The target is a beta/gamma crystallin "Greek key" domain-containing protein from the jawed vertebrates, and the sequence shown may be only one domain of it. Beta/gamma crystallins are best known as structural proteins of the eye lens. The binder is a minibinder of 64 residues.

Target sequence: MPGQGKFLKSPQYFQGRSYECSSECPDLSSYFRRCNSIRVESGNWILYEHPNYRGHQYYLSRGEYPNFQQWMGYNDSIRSCRISPQHQGSFRMKIYEREDFRGQMMEFTEDCPNVYDRFRYHDIHSCHVLDGYWMFYEEPNYRGRQYYLRPGEYKRYTEWGAMHPKIGSFRRLHQF

Starting binder sequence: MRPRPSASGRNGGRRIIFTVLTEAQEAAIIAYFEEAMRDPEDRRKLTDADYQFFFNLRRRRLAR

Predicted structure:
């Protein structure tokens, strides 16, 4: 074997077929179904496991993601993508104990690494994002399944794409 | 959206690039890793990232 080392290159150096997006895409399935690596050259992106912004959600800022573990993925399936705007203003969000903005409410302007410590519930059933863009996480300390929230009203947890109301942490999405 | 060459550098566009290996490329990578793992000298050159990548590829094929 002339000249070839036995060392494999890092996954980020593998040359496969490349596909580029510069705007939202509700269905990537005609181009690919599984993705080995991702490079975000500009903008902030939300990637979805299924078409039409469904399934697992992943927030990616500028950088290289050589495998699905690097984007905190459940697997390598990416079937839609959306752009998350950069936000420089204030952050305000109200979370609610029950659906339709009922029950106990608490307002946040900062990150929350453990929802139970502040809200005394493991669940968030509705929320109103007044300012900024936020990420919900099922587990404390920004771990587990993620849900992207833009300004608007979410009358029940299914409106942010969740199948359960369990939220352990959340944080603001701003670029440094 | 279809891949396209940039028509304007001043567009201020958002750009994300997805790279996809074919099944044949995946199989070749797995075979290469398996050969490297049999040789202690080659095995020492593999990083944690290399092992993660390899095990993920194998897991995907087993789940099929």
């Amino acid at each position: 074997m002339p000249g070839q080392g036995k060392f494999l290159k890092s996954p980020q150096y593998f040359q496969g077929r490349s596909y580029e997006c510069s705007s939202e895409c509700p269905d990537l399935s005609s181009y690919f179904r599984r993705c080995n690596s991702i490079r975000v050259e500009s903008g902030n992106w939300i990637l979805y496991e299924h078409p039409n912004y469904r399934g697992h959600q992943y927030y990616l800022s500028r950088g290289e993601y050589p495998n699905f573990q690097q984007w905190m993925g459940y697997n390598d399936s990416i079937r839609s993508c959306r752009i998350s705007p950069q936000h420089q203003g204030s952050f305000r969000m109200k979370i609610y104990e029950r659906e339709d903005f009922r029950g106990q409410m608490m307002e946040f302007t900062e990150d929350c690494p453990n929802v139970y410590d502040r809200f005394r519930y493991h669940d968030i059933h509705s929320c109103h994002v007044l300012d900024g863009y936020w990420m919900f996480y099922e587990e404390p300390n920004y771990r587990g399944r993620q849900y992207y929230l833009r300004p608007g009203e979410y009358k029940r947890y299914t409106e942010w794409g969740a199948m359960h109301p369990k939220i352990g942490s959340f944080r603001r999405l701003h670029q440094f | 959206m279809r891949p396209r060459p940039s028509a304007s550098g001043r567009n201020g566009g958002r750009r994300i690039i997805f790279t996809v290996l074919t099944e044949a490329q995946e199989a070749a990578i797995i075979a290469y890793f398996e050969e490297a793992m049999r040789d202690p000298e080659d095995r020492r050159k593999l990083t944690d990232a290399d092992y993660q990548f390899f095990f993920n590829l194998r897991r995907r094929r087993l789940a099929r």

The site on the target is mostly the edges and faces of beta strands, with loops around them. One strand runs from Arg17 to Cys21 and another from Asn36 to Trp45. Between and beside them lies a greasy patch that includes Leu28, Phe32, Cys35, Ile38, Leu47 and Cys81. A loop from Lys6 to Gly16 forms one border, rich in Pro11, Tyr13 and Phe14. Another border holds Asn67, Phe68 and Gln69, with Asn75 and Asp76 close by. Charge is mixed: Glu20, Glu41 and Asp76 are acidic, while Arg34 and Arg39 are basic.

Every structure and every binding outcome here comes from computation; nothing has been measured. The starting binder has no reliable modelled position on the target, so at first there are no contacts to reason from. Each design changes the parent, which is the best design so far.

## Design 1: Gly13Ala

The substitution is Gly13Ala, in a binder loop just ahead of the first strand. What Gly13 touches in the parent is unknown, because the parent has no dependable model. The design is predicted to bind about as well as the parent, which stays in place. Ala13 has no dependable placement either. Adding one methyl group is a small change, and the model offers nothing further to interpret.

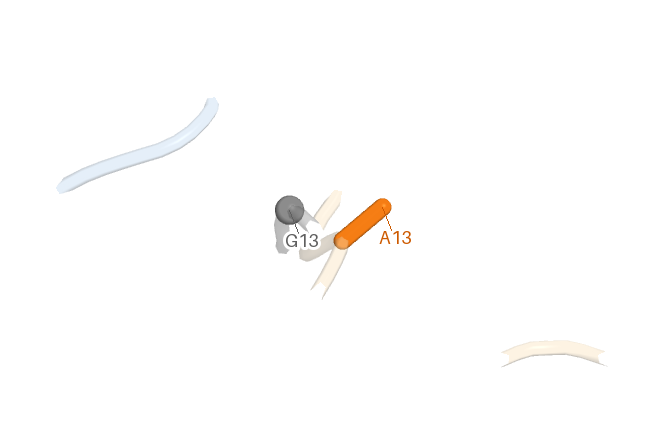
Close-up of Gly13Ala, with the old side chain in gray and the new one in orange; no target residue (blue) is close enough to be drawn. Throughout, dashed lines are the polar contacts of just the one model drawn; only those that persist from model to model count as bonds in the text.

## Design 2: Met1Leu, Arg14His, Glu26Phe and Arg64Ala

Four substitutions arrive together: Met1Leu and Arg64Ala at the two ends of the chain, Arg14His in the loop before the first strand, and Glu26Phe in the first helix. The parent's contacts at all four are still unknown. Predicted binding is essentially unchanged, and the parent is kept. With no trustworthy model before or after, the contacts cannot say whether the four edits are each neutral or offset one another.

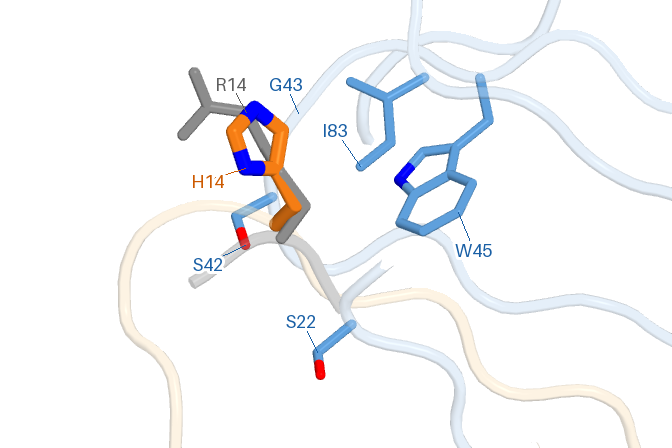
Close-up of Arg14His, with the target's Ser22, Ser42, Gly43, Trp45 and Ile83.

## Design 3: Asn56Phe

Asn56Phe replaces a polar side chain in the binder's third helix with a large aromatic one. Asn56 has no known contacts. The design is predicted to bind far better than the parent, and it becomes the new parent. A confident model now appears, with Phe56 lying against the target's Phe68, Asn75 and Asp76. The likely reason is that a greasy ring suits the exposed ring of Phe68 better than an amide does.

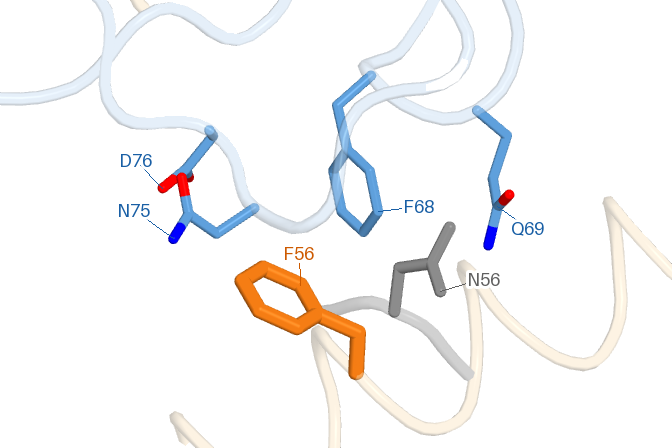
Close-up of Asn56Phe, with the target's Phe68, Gln69, Asn75 and Asp76.

## Design 4: Pro3Val

Pro3Val sits in the flexible start of the binder, where Pro3 makes no steady contact with the target. The substitution is expected to reduce affinity, so the parent stays. Val3 does find neighbors, settling against the target's Tyr19, Cys21 and Tyr31. Elsewhere, though, binder Glu26 loses its salt bridge with the target's Arg34, and binder Ile29 leaves Pro11. The loss of paired charges may cost more than the new greasy contacts return.

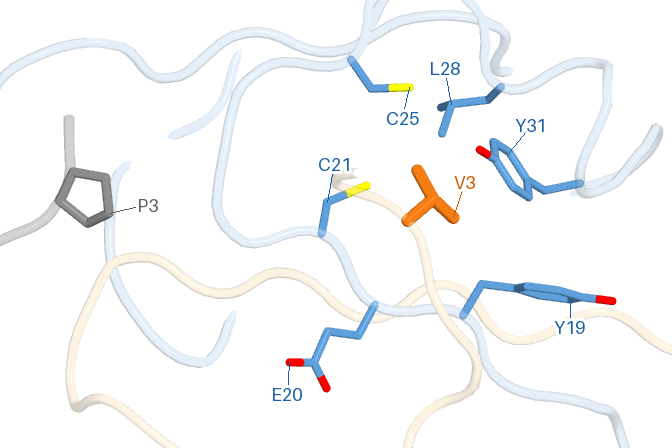
Close-up of Pro3Val, the old binder laid onto the new pose, with the target's Tyr19, Glu20, Cys21, Cys25, Leu28 and Tyr31.

## Design 5: Ile17Val, Thr19Ile, Asp50Glu and Phe56His

This design combines Ile17Val and Thr19Ile in the first strand with Asp50Glu and Phe56His in the third helix. In the parent, Ile17 pairs backbone to backbone with the target's Arg39 and rests on Glu41. Thr19 pairs likewise with Asn36 and Ser37 and touches Phe14, Gly16 and Ser37. Asp50 has no steady contact, and Phe56 covers Phe68, Asn75 and Asp76.

The combination is predicted to bind much more weakly, and it is set aside. The confident model disappears, so no new contacts can be read. Losing the Phe56 ring is one plausible cause, but the four edits cannot be separated.

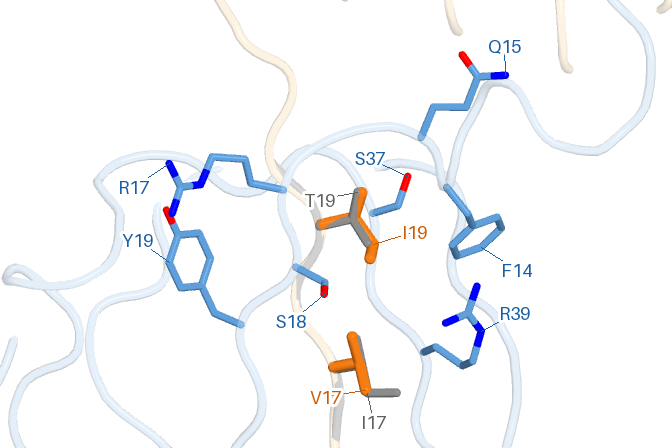
Close-up of Thr19Ile and Ile17Val, with the target's Phe14, Gln15, Arg17, Ser18, Tyr19, Ser37 and Arg39.

## Design 6: Phe53Tyr

Phe53Tyr adds a hydroxyl group to an aromatic ring in the third helix, one turn before Phe56. Phe53 lies against the target's Tyr13, Asn67 and Phe68. The design is predicted to bind better, and Tyr53 is carried into the new parent. The new ring touches the same three residues, while binder Arg14 loses Gly43 and binder Phe33 loses Pro11. The listed contacts therefore do not explain the gain; a hydroxyl may simply suit the polar surroundings of this aromatic spot.

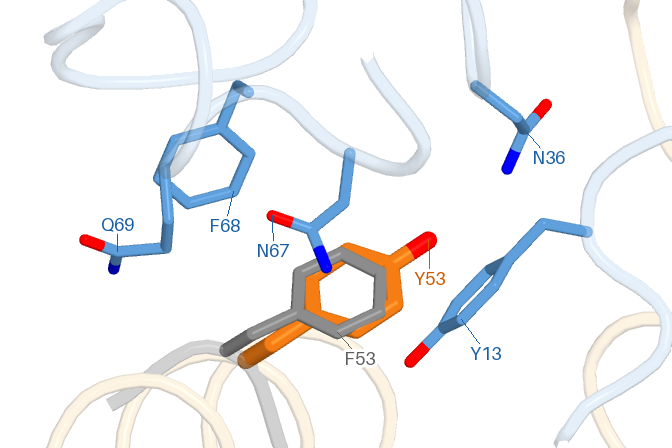
Close-up of Phe53Tyr, with the target's Tyr13, Asn36, Asn67, Phe68 and Gln69.

## Design 7: Pro5Ile

Pro5Ile is another change in the leading loop, at a residue with no steady target contact. Predicted binding comes out level with the parent, which is retained. Ile5 makes only glancing contact with the target's Glu20 and Ser22. Meanwhile binder Tyr32 drops Lys9 and binder Glu35 drops Leu8. A greasy side chain probably gains little beside an acid and a serine.

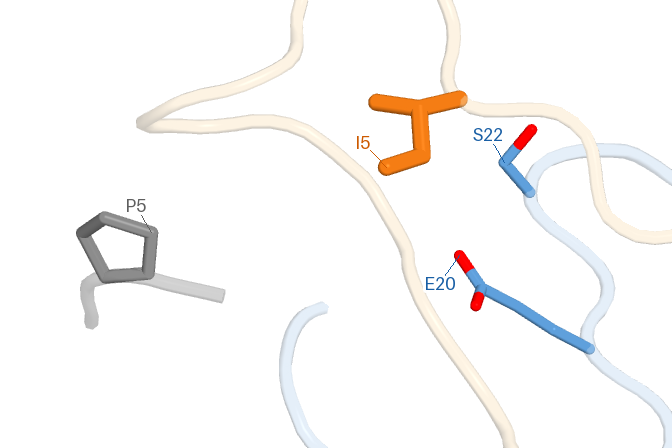
Close-up of Pro5Ile, the old binder laid onto the new pose, with the target's Glu20 and Ser22.

## Design 8: Tyr32Ser

Tyr32Ser trims a large aromatic residue in the first helix down to a small polar one. Tyr32 rests on the target's Lys9, Ser10 and Pro11. The substitution is expected neither to help nor to hurt, and the parent holds. Ser32 grazes Phe7 and Gln12 instead. Around it, binder Ile29 swaps Pro11 for Gln12 and binder Leu46 reaches Phe7, while Thr19 loses Ser37 and Glu35 loses Leu8. These shifts may roughly balance, which would make the tyrosine ring less important than its size suggests.

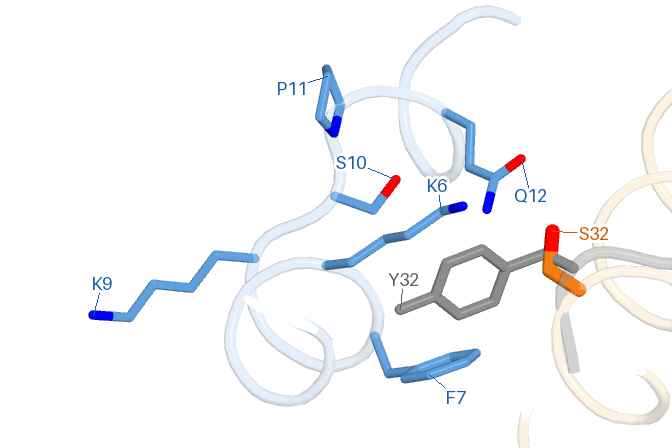
Close-up of Tyr32Ser, with the target's Lys6, Phe7, Lys9, Ser10, Pro11 and Gln12.

## Design 9: Arg14Asn

Arg14Asn removes a positive charge from the loop leading into the first strand. Arg14 lies against the target's Trp45 and Ile83. The design is predicted to bind about as well as the parent, which is kept. Asn14 touches the same two residues. Since neither partner is charged, the arginine's charge probably contributes little here.

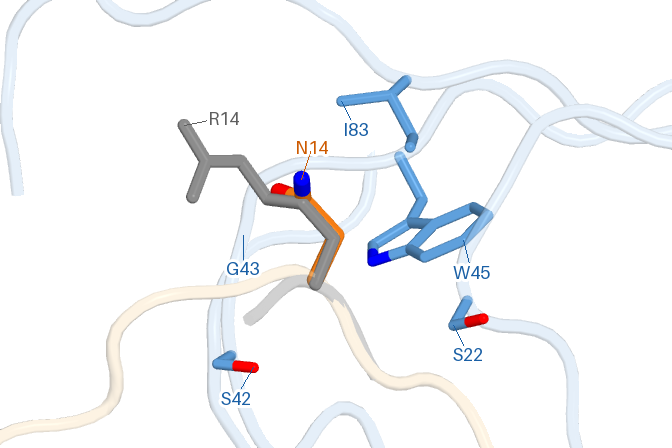
Close-up of Arg14Asn, with the target's Ser22, Ser42, Gly43, Trp45 and Ile83.

## Design 10: Leu21Val

Leu21Val shortens a greasy side chain just after the first strand. Leu21 touches the target's Asn36, and its backbone also hydrogen-bonds to that residue. The substitution is predicted to diminish binding, and the parent remains. Val21 still touches Asn36, but the backbone hydrogen bond is gone, as is the one from binder Glu26 to Asn36. Binder Ile29 and Glu35 also lose Pro11 and Leu8, while binder Asp42 and Lys45 pick up Phe7. The smaller side chain may hold this end of the strand less well against Asn36.

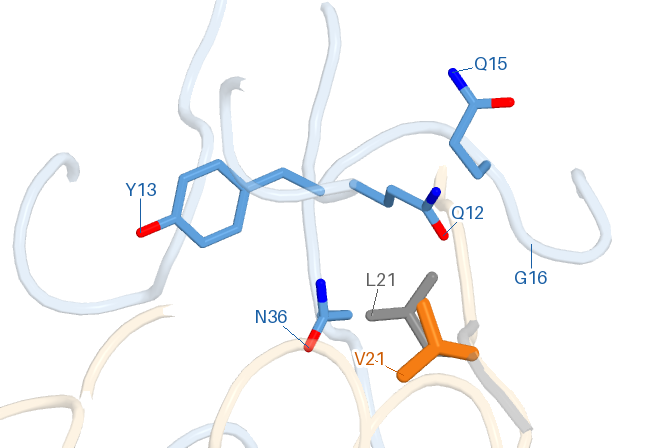
Close-up of Leu21Val, with the target's Gln12, Tyr13, Gln15, Gly16 and Asn36.

## Design 11: Tyr53Arg

Tyr53Arg puts a long, charged side chain where the parent has an aromatic ring against the target's Tyr13, Asn67 and Phe68. The design is predicted to bind far worse and is not carried forward. Arg53 keeps Tyr13 and gains a hydrogen bond to Asn36, but it gives up Asn67 and Phe68. The hydrogen bonds to Asn36 from binder Leu21 and Glu26 vanish too. A flexible charged chain is likely a poor substitute for a ring beside Phe68.

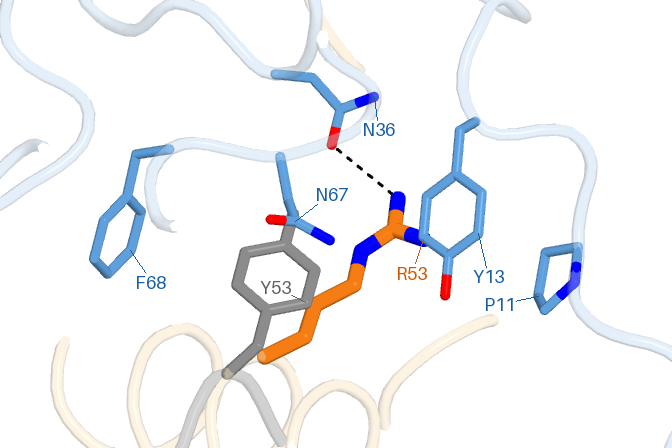
Close-up of Tyr53Arg, with the target's Pro11, Tyr13, Asn36, Asn67 and Phe68.

## Design 12: Arg10Ala

Arg10Ala removes a charged side chain from the leading loop, where Arg10 has no steady contact with the target. The effect on predicted binding is negligible, so the parent carries on. Ala10 has no steady contact either. A side chain that meets nothing can plausibly be trimmed at little cost.

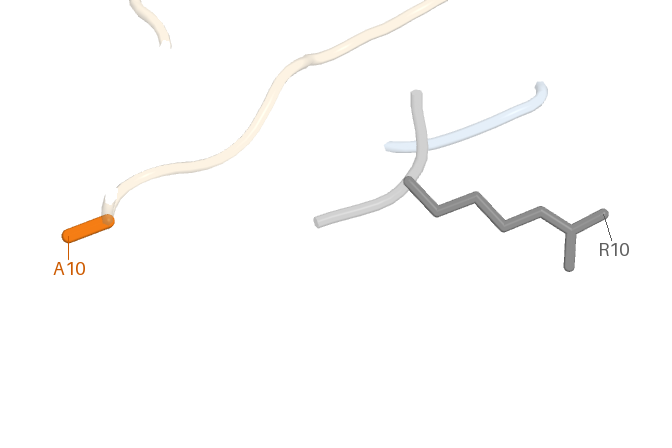
Close-up of Arg10Ala, the old binder laid onto the new pose; no target residue is close enough to be drawn.

## Design 13: Arg14Pro, Glu41His, Phe56Tyr and Arg60Leu

Arg14Pro, Glu41His, Phe56Tyr and Arg60Leu come as a set. Arg14 touches the target's Trp45 and Ile83; Glu41, in the second helix, touches nothing steadily. In the third helix, Phe56 covers Phe68, Asn75 and Asp76, while Arg60 forms a salt bridge with Asp76 and lies close to Arg34, a like charge.

Together they are predicted to bind much more weakly, and the parent is retained. Pro14 keeps both of its neighbors and His41 still has none. Tyr56 hydrogen-bonds to Asp76 but loses Asn75, and Leu60 touches only Arg34. The lost salt bridge is a reasonable suspect, though no single edit can be blamed.

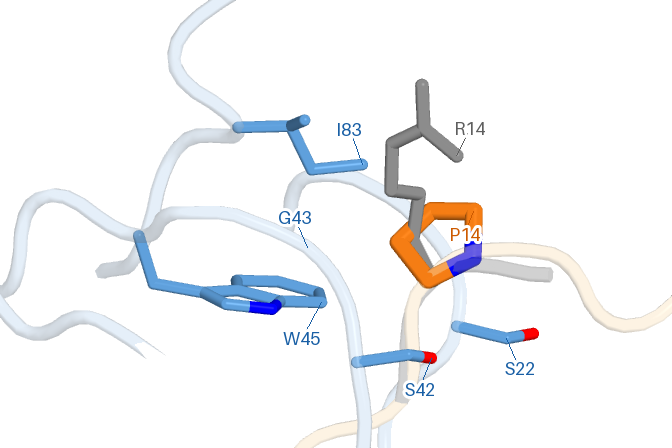
Close-up of Arg14Pro, with the target's Ser22, Ser42, Gly43, Trp45 and Ile83.

## Design 14: Phe18Tyr

Phe18Tyr adds a hydroxyl group in the middle of the first strand. Phe18 pairs through its backbone with the target's Tyr19, and its ring sits among Cys21, Leu28, Phe32, Cys35, Ile38, Leu47 and Cys81. The design is expected to hurt binding badly, and the parent stays. Tyr18 retains the backbone pairing and every side-chain neighbor except Cys81. The added polar group probably fits poorly in such greasy surroundings. The backbone hydrogen bond from binder Leu21 to Asn36 is also lost.

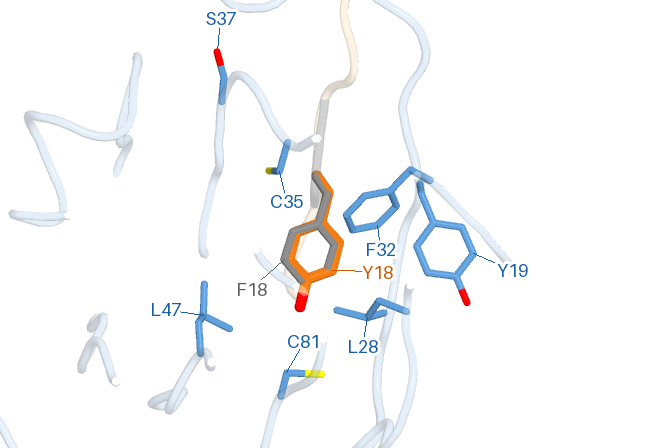
Close-up of Phe18Tyr, with the target's Tyr19, Leu28, Phe32, Cys35, Ser37, Leu47 and Cys81.

## Design 15: Arg10Ser, Ile17Leu, Tyr32Trp and Arg43Ser

This set joins Arg10Ser in the leading loop, Ile17Leu in the first strand, Tyr32Trp in the first helix and Arg43Ser in the second. Arg10 and Arg43 have no steady contacts. Ile17 pairs with the target's Arg39 and touches Arg39 and Glu41, and Tyr32 rests on Lys9, Ser10 and Pro11.

The combination is predicted to boost binding, and all four substitutions pass into the new parent. Leu17 keeps its old contacts and adds Glu20; Trp32 keeps the same three neighbors as Tyr32. Binder Thr19 gains a hydrogen bond to Ser18, and Phe33 regains Pro11. The wider reach of Leu17 may contribute, but the credit cannot be divided.

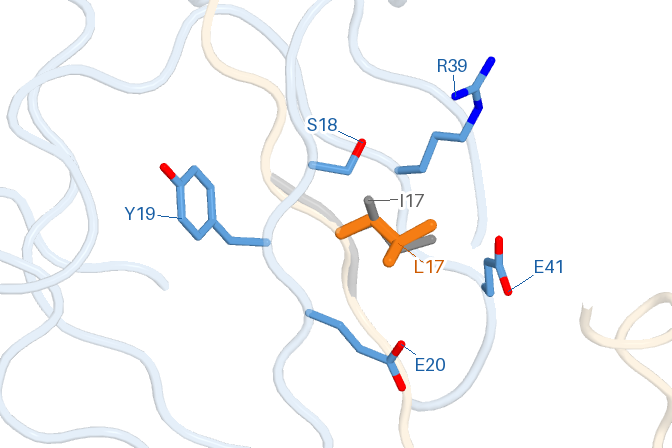
Close-up of Ile17Leu, with the target's Ser18, Tyr19, Glu20, Arg39 and Glu41.

## Design 16: Ile29Thr

Ile29Thr exchanges a greasy side chain in the first helix for a smaller, more polar one. Ile29 lies against the target's Pro11 and Tyr13. The design is predicted to bind more weakly than the parent, which is kept. Thr29 only skims Ser10 and Gln12. Binder Leu21, Gln25 and Ala28 move onto Gln12, but Phe33 loses Pro11 and Arg14 loses Trp45. Losing greasy contact with Pro11 and Tyr13 is the likely cost.

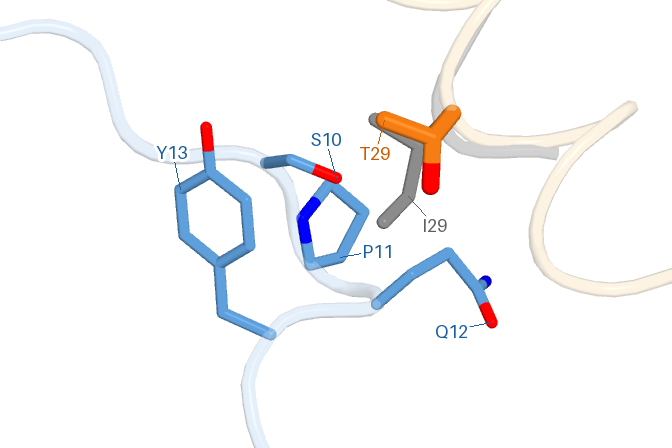
Close-up of Ile29Thr, with the target's Ser10, Pro11, Gln12 and Tyr13.

## Design 17: Pro5Ile

Pro5Ile returns, now on the improved parent, where Pro5 again lacks a steady contact. Predicted binding is about the same, and the parent is unchanged. This time Ile5 rests against the target's Tyr19, Cys21, Cys25, Leu28 and Tyr31, and pairs through its backbone with Glu20. Why so many added contacts bring no predicted gain is not clear from the model; fixing a loose loop in place may cost about as much as it earns.

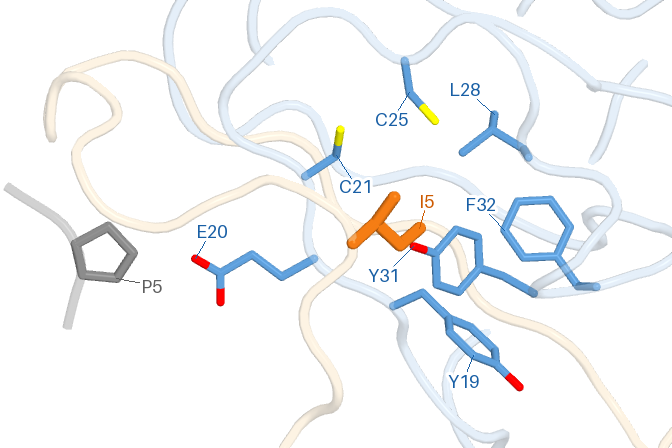
Close-up of Pro5Ile, the old binder laid onto the new pose, with the target's Tyr19, Glu20, Cys21, Cys25, Leu28, Tyr31 and Phe32.

## The best design

The overall best is Design 15, predicted to bind far better than the starting binder. It carries Arg10Ser, Ile17Leu, Tyr32Trp, Arg43Ser, Phe53Tyr and Asn56Phe.

Final binder sequence: MRPRPSASGSNGGRRILFTVLTEAQEAAIIAWFEEAMRDPEDSRKLTDADYQYFFFLRRRRLAR

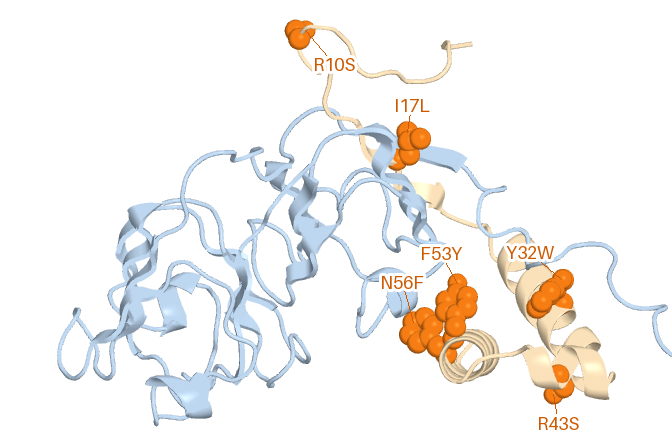
The whole final complex, with the target in pale blue, the binder in pale orange and the side chains that differ from the start as orange spheres.

## What this target wants from a binder

The predictions favor a binder whose first strand, residues 15 to 20, pairs with the target's strands. Position 18 needs a purely greasy aromatic residue: phenylalanine suits the pocket, and even a tyrosine hydroxyl is expected to hurt badly. At position 17, leucine belongs to the improved set, but its own share is unproven. Leucine is favored over valine at position 21, beside Asn36.

The third helix supplies the other anchor, against Phe68. Position 53 wants an aromatic ring, with tyrosine predicted better than phenylalanine and arginine far worse. Position 56 favors phenylalanine strongly over asparagine; histidine and tyrosine appear there only in weaker combinations, so their own effects remain uncertain. In the first helix, position 29 should stay greasy to meet Pro11 and Tyr13.

Charges are best matched. In the final model, binder Arg15 pairs with Glu20 and Glu41, Glu26 with Arg34, and Arg60 with Asp76. Keeping these pairs is sensible, although none has been tested alone.

Other positions look forgiving. Arg14 can become asparagine, Arg10 can become alanine and Pro5 can become isoleucine with little predicted change. Tyr32 tolerates serine, and tryptophan there comes only within the improved set. Pro3 is less free, since valine is predicted to weaken binding despite touching the target. More contact is therefore not a sufficient goal: the predictions favor protecting the strand pairing, the Phe18 pocket and the aromatic cover over Phe68 before decorating the loose leading loop.